# Side-chain changes in a helical minibinder against depactin

The target is depactin, from Asterias: PQSGTALDENVKEEIRAFKMDQSKVKVPWMLLEIVQNDDRIDVVKVTKKAGPSDNLETLREELKQREVVYFVLDYEPSEEKRAKHNIPKGKTYPLTCFWSMETANIKLKMKYSSTVGTLKSATSTLKTYLEAHDFDDLSEEAIGDKIKNF

The starting binder is a 93-residue miniprotein: DDDRDEERDARRFYERLARRIDRLRRRLRDARDRGDRRRRRRLLRRLDRLLRAAIEALRELVRNPRIPDDLRDFFRAEIPRLEERERRIVREL

In silico complex, binder last:
Amino acid sequence: PQSGTALDENVKEEIRAFKMDQSKVKVPWMLLEIVQNDDRIDVVKVTKKAGPSDNLETLREELKQREVVYFVLDYEPSEEKRAKHNIPKGKTYPLTCFWSMETANIKLKMKYSSTVGTLKSATSTLKTYLEAHDFDDLSEEAIGDKIKNF
Amino acid sequence: DDDRDEERDARRFYERLARRIDRLRRRLRDARDRGDRRRRRRLLRRLDRLLRAAIEALRELVRNPRIPDDLRDFFRAEIPRLEERERRIVREL
């Protein structure tokens, strides 16, 4: 353990379910945050899951409200990107992201940055990891650069 | 123990920050080599923003008494180096 921050006991199963999820959610995503559990131990915990009314825009609104957060997303490329790279319709690419605003409080940046190893361990079945500091880092070009096997 | 955690977090934060800077510098060099002026300008702005954020972060770390003196001295020495890099980036913009 690189930071002394642990995983909430449910996170690994929640990531597994996310990857295998057959729900009706159009754009699957989840937020993960470092919180204190009942024993006052810092843990990485899933704090929000996309529901039926959620999409990429609601994810973006959540990110705007947070200095730092982790998230997972089952990314579906645009029609233009699919055509350019011969990607089958419906093909998705699950990814993990560390969102950290440049203006974020330094103690939060340090805490989340040092915990990325723990996050990656919990999300290792998702192939793509990226770090984003603004929405330019989450553009299709930026995501595509991280997904080597389009 | 809390001080050991704070030192470790600061070292890891700086290491990631340094890697981010190096990555952008490599991408900027590639854009220059290819003559891609639009991408070069975009990367210059991103690198300037990153350098300014790094300088501010290091200033905060220098003021953090839970971080050992030798590490704070290292951060303190890094600030003028990053400031010089940022000035060069601004001049190129």

Two binder helices lie across a site with several chemical faces. The target presents a helical stretch with nonpolar Ile106 and Met110 near Lys109, Ser113 and Ser114, and an acidic region that includes Glu102, Glu131, Asp134 and Asp137 around His133. Every structure and outcome here comes from computation, and no affinity has been measured. All changes are in the binder, and each candidate is built on, and compared with, the best design so far.

## 1. Asp9→Asn + Arg16→Ala + Ala53→Pro

Asp9 touches the target's Met110 and hydrogen-bonds to Ser114, Arg16 engages its Ser113, Val116 and Glu131, and Ala53 rests on its Glu102. The candidate is expected to be a much weaker binder and is dropped. No reliable complex emerges. Losing Arg16's salt bridge or putting proline in a helix could each be responsible.

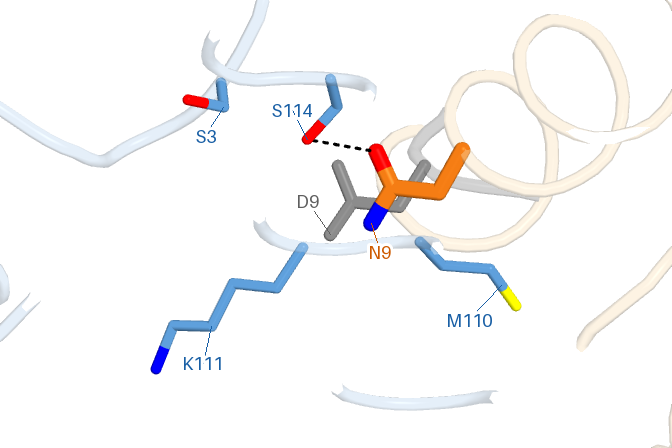
Asp9→Asn near target Met110, Lys111 and Ser114, with the old side chain gray, the new one orange and target residues blue. Each close-up shows one of several predicted models, with close polar atoms joined by dashes; the description keeps to bonds found in a majority of the models.

## 2. Arg12→Ile

Arg12 lies against the target's Ser114. Isoleucine is predicted to boost binding greatly, and is carried forward. It keeps that contact, although the binder's Arg16 loses its hydrogen bond to target Ser113. A compact, nonpolar side chain probably covers this uncharged spot more cheaply than a flexible, charged one.

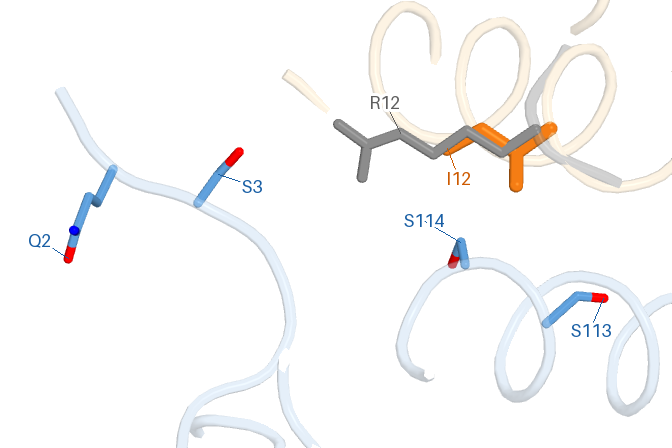
Arg12→Ile beside target Ser3, Ser113 and Ser114.

## 3. Arg49→Val + Glu56→Arg + Leu61→Phe

Arg49 pairs with the target's Asp134, Glu56 has no lasting partner, and Leu61 sits on the target's Ile106 and Met110. Together the changes are predicted to be very harmful, and are discarded. Val49 touches target Glu102, Arg56 reaches that residue's backbone and Ile106, and Phe61 retains only Met110. The binder's Asp9 also loses a hydrogen bond. This candidate alone cannot apportion the blame.

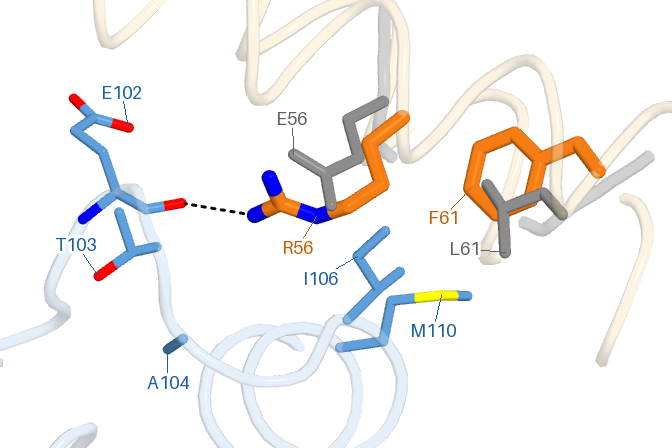
Glu56→Arg and Leu61→Phe with target Glu102, Thr103, Ala104, Ile106 and Met110.

## 4. Leu61→Phe

Now Leu61, on the target's Ile106 and Met110, changes alone. This is predicted to diminish binding sharply, so leucine stays. Phenylalanine touches both residues, but the binder's Ala53 comes away from target Glu102. The rigid ring may fit this surface poorly, and could account for much of the previous loss.

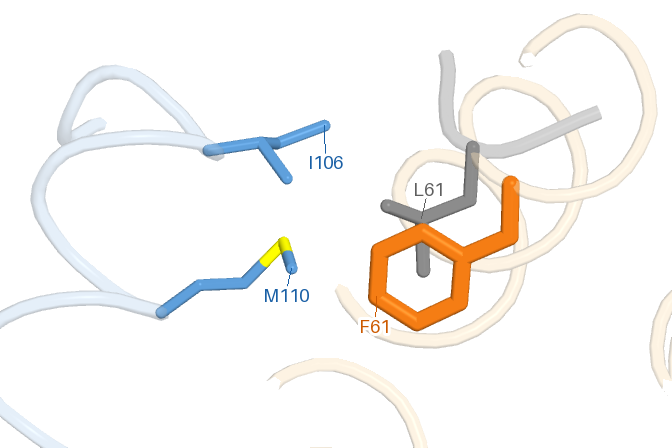
Leu61→Phe against target Ile106 and Met110.

## 5. Asp5→Arg + Phe13→Leu + Glu56→Arg

Neither Asp5 nor Glu56 holds the target steadily, while Phe13 covers its Ile106, Lys109 and Met110. The candidate is expected to be a stronger binder and becomes the best design so far. Arg5 grazes the target's N-terminal segment, and Leu13 keeps Lys109 and Met110. Arg56 hydrogen-bonds to the backbone of target Glu102, Thr103 and Ala104, despite the positive Lys109 nearby. Those bonds are a plausible source of the gain, but none of the three changes is isolated.

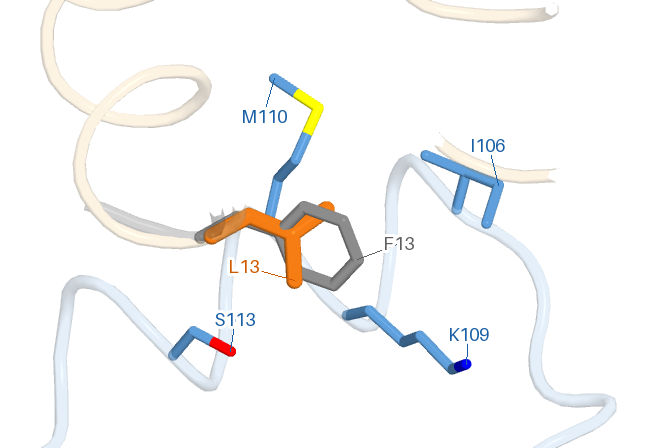
Phe13→Leu among target Ile106, Lys109, Met110 and Ser113.

## 6. Glu6→Asp + Ala10→Val + Arg20→Gln

Glu6 pairs with the target's Lys107 and touches Met110, which Ala10 also skims. Arg20 engages the target's Glu102 and His133. The combination is predicted to be harmful and is not kept. The binder adopts another pose in which none of the new residues has a stable contact, perhaps because two salt bridges disappear at once.

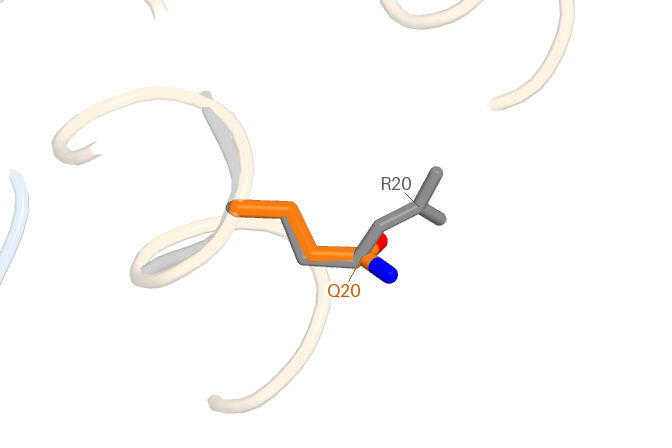
Arg20→Gln, with the old binder overlaid on the new pose and no target residue near enough to draw.

## 7. Arg8→Glu + Arg39→Glu + Leu50→Asn

Arg8 hydrogen-bonds to the backbone of target Ser3, Arg39 has no regular partner, and Leu50 brushes target Glu102. A far weaker binder is expected, and the changes are abandoned. The pose shifts, leaving all three without steady contacts. Two charge reversals may suit this partly acidic site badly, though Asn50 could also contribute.

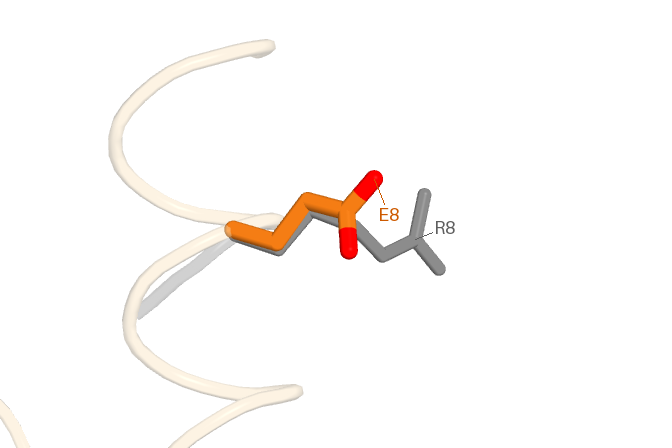
Arg8→Glu, with the old binder superposed on the new pose and no target residue within drawing range.

## 8. Asn64→Ala

Asn64, in a binder loop, only just reaches the target's Lys107. Alanine is predicted to diminish binding and is rejected. That faint contact goes, and the binder's Glu6 leaves target Met110, while its Leu13 and Leu61 regain Ile106. These exchanges do not readily explain the result; asparagine may help shape the loop.

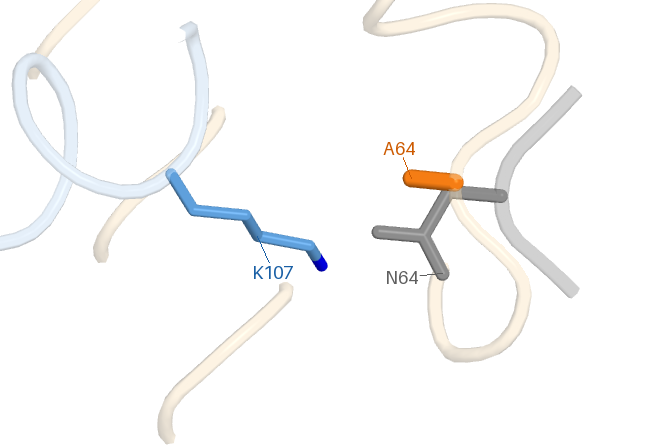
Asn64→Ala near target Lys107.

## 9. Leu50→Ala

Leu50 makes only glancing contact with the target's Glu102. Trimming it is predicted to be helpful, and Ala50 joins the best design so far. Alanine's contact is just as light, but the binder's Arg20 gains salt bridges to target Asp134 and Asp137, and its Arg46 settles against Asp136. Glu6 and Arg8 of the binder let go of the target. Less bulk probably lets the binder lean toward the acidic patch.

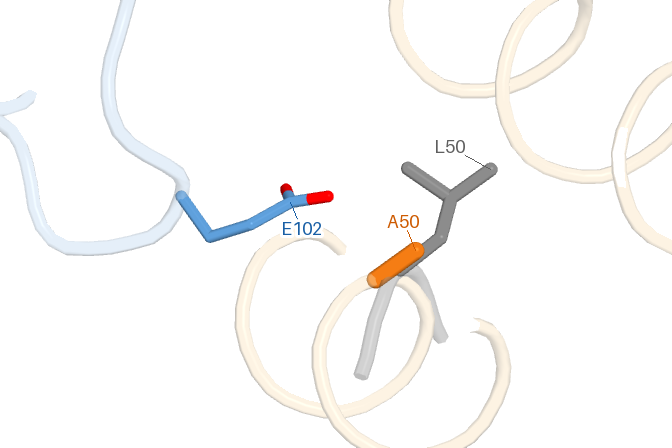
Leu50→Ala beside target Glu102.

## 10. Arg49→Val

Arg49 now merely skims the target's Glu102 and Asp134. Valine is predicted to be harmless but brings no clear gain, so arginine remains. Val49 rests on Glu102, and the charge seems dispensable, perhaps because other binder arginines already serve the patch.

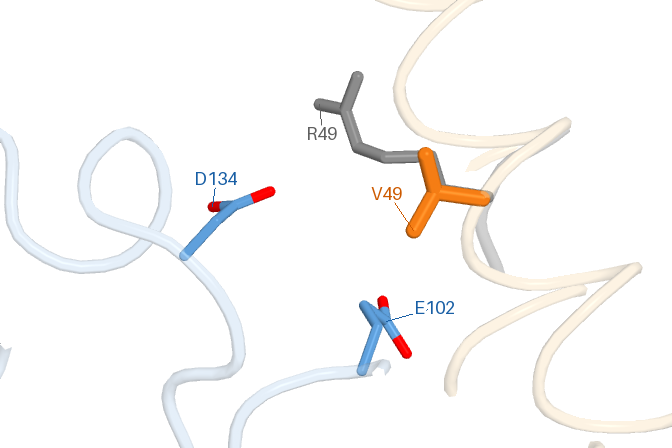
Arg49→Val near target Glu102 and Asp134.

## 11. Ala53→Trp

Ala53 sits against the target's Glu102. With tryptophan, the candidate is expected to be a weaker binder and is set aside. The ring touches target Glu102 and Thr103, but the binder's Arg56 loses its backbone hydrogen bonds to that loop. The extra bulk seems to displace a more valuable interaction.

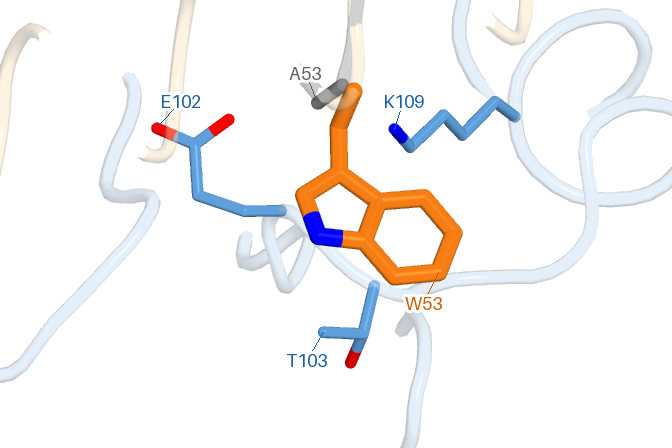
Ala53→Trp with target Glu102, Thr103 and Lys109.

## 12. Arg20→Asn

Arg20 bridges the target's Glu102, Asp134 and Asp137 and lies on His133. Asparagine is predicted to diminish binding severely and is not adopted. It hydrogen-bonds to Glu102 and still touches His133, while the binder's Arg23 and Arg49 pick up the two aspartates. Apparently this cannot replace a long, positive side chain within the acidic cluster.

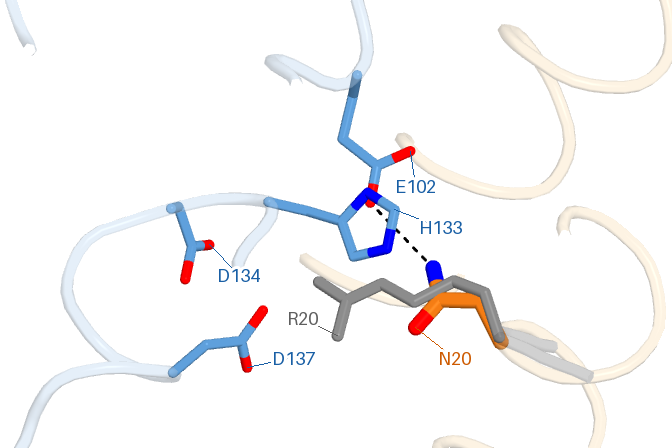
Arg20→Asn among target Glu102, His133, Asp134 and Asp137.

## 13. Arg20→Gln

The same arginine, with its salt bridges and its contact with target His133, becomes glutamine. This is predicted to be very harmful, and Arg20 stays. Gln20 packs against and hydrogen-bonds to His133 but engages none of the acids. Since both neutral amides fare badly, charge is probably what matters.

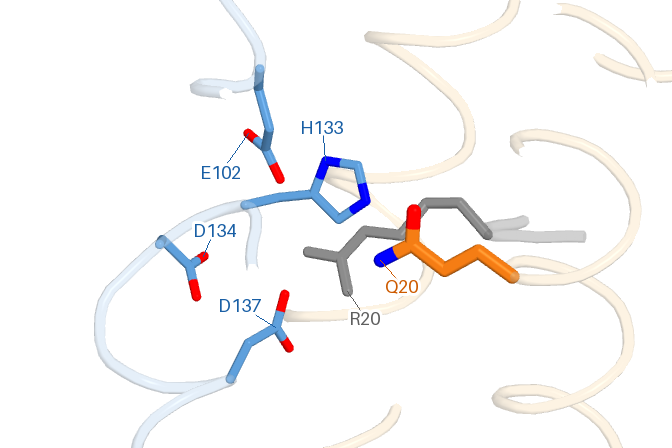
Arg20→Gln among target Glu102, His133, Asp134 and Asp137.

## 14. Leu13→Ser + Ala53→Asn + Leu61→Ile

Leu13 touches the target's Lys109 and Met110, Ala53 its Glu102, and Leu61 its Met110. Predicted binding is about unchanged, and the candidate is not taken up. The binder docks differently, with none of the new residues in sustained contact, so this says little about what the original pose tolerates.

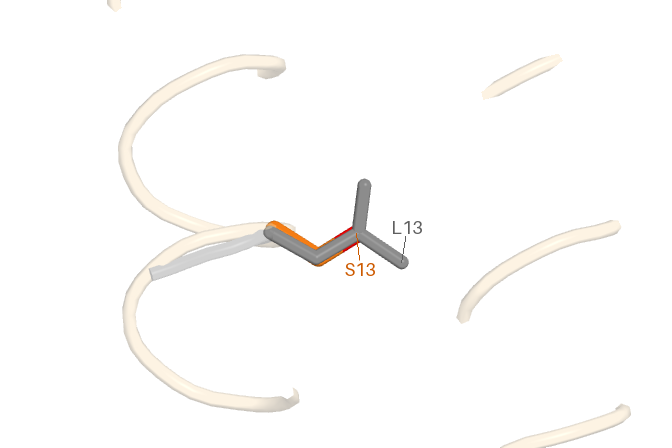
Leu13→Ser, with the old binder laid over the new pose and no target residue close enough to show.

## 15. Arg20→Gln + Arg27→Ser + Glu60→Tyr

Arg20 holds the target's acidic cluster, Arg27 pairs with its Asp137, and Glu60 leans on its Ile106. The set is predicted to be neutral, leaving the best design so far in place. Again the pose changes, and none of the three keeps a contact. That may be why Gln20, so costly alone, shows no net penalty here.

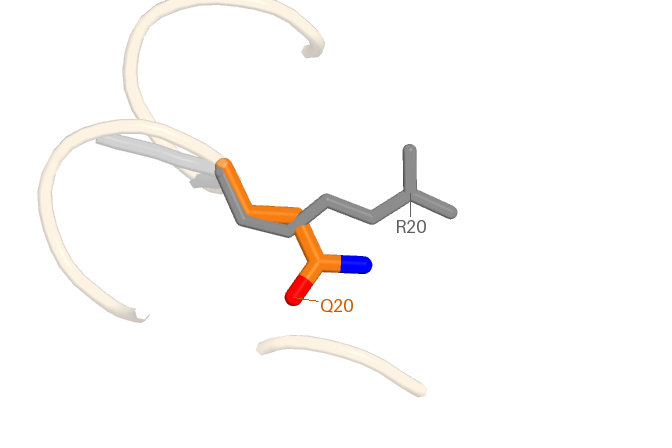
Arg20→Gln, with the old binder aligned to the new pose and no target residue near enough to appear.

## 16. Arg52→Ala

Arg52 has no persistent contact with the target. Its replacement is predicted to be harmless, though without benefit, and is not retained. Alanine makes no contact either, which suggests that arginines matter through their placement more than their number.

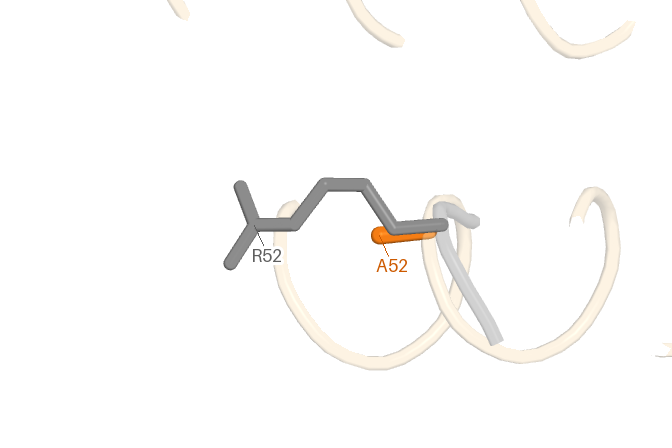
Arg52→Ala, with no target residue close enough to draw.

## 17. Ile12→Asn + Leu13→Trp + Ala50→Lys

Ile12 covers the target's Ser113 and Ser114, Leu13 its Lys109 and Met110, and Ala50 grazes its Glu102. The candidate is expected to be a much weaker binder and is dropped. Asn12 hydrogen-bonds to Ser113, Trp13 adds Ile106, and Lys50 pairs with Glu102. However, the binder's Arg20 loses target Glu102 and Asp134, and its Arg46 loses the bridge to Asp136. Lysine may compete with Arg20, but the three effects cannot be separated.

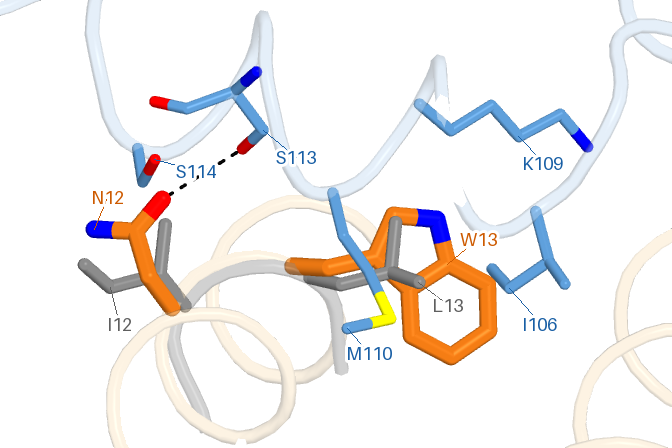
Ile12→Asn and Leu13→Trp with target Ile106, Lys109, Met110, Ser113 and Ser114.

## 18. Arg5→Glu

Arg5 lightly touches the target's Ser3, Gly4 and Thr5. Reversing its charge is predicted to leave binding much the same, and arginine is kept. Glu5 still brushes Ser3 and Gly4, so this position probably contributed little to candidate 5's gain.

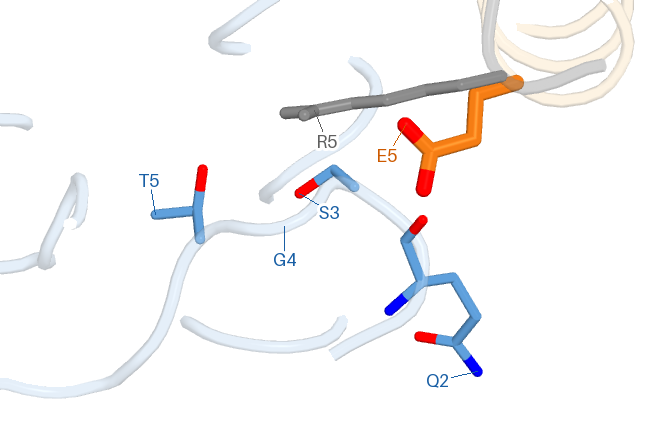
Arg5→Glu near target Gln2, Ser3, Gly4 and Thr5.

## The resulting design and what the target wants

The overall best is candidate 9: DDDRREERDARILYERLARRIDRLRRRLRDARDRGDRRRRRRLLRRLDRALRAAIRALRELVRNPRIPDDLRDFFRAEIPRLEERERRIVREL

It carries Asp5→Arg + Arg12→Ile + Phe13→Leu + Leu50→Ala + Glu56→Arg. Its interface is modelled with confidence, and it is expected to be a much stronger binder than the start.

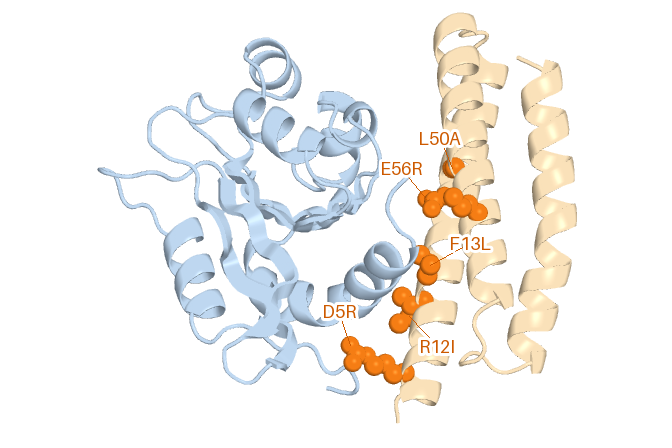
The final complex, with the target pale blue, the binder pale orange and side chains that differ from the start as orange spheres.

The predictions favor well-placed positive charge against the target's acids. Binder Arg20 is the clearest case, bridging target Glu102, Asp134 and Asp137. Arg27 and Arg46 support it, while Arg16 pairs with target Glu131 and Arg56 grips the backbone from Glu102 to Ala104, though none of these four is tested alone.

Along the target's helix, the models favor medium-sized aliphatic side chains: binder Ile12 over the two serines, and Leu13 and Leu61 on Met110. Binder Asp9 adds a hydrogen bond to target Ser114, and Ala57 and Glu60 cover Ile106. Binder positions 50 and 53, facing target Glu102, do well as alanine, and Asn64 is worth keeping, whereas positions 5, 49 and 52 appear tolerant.

The predictions argue against a neutral amide at 20 in this pose, aromatic bulk at 53 or 61, and any new contact bought by disturbing the arginine network.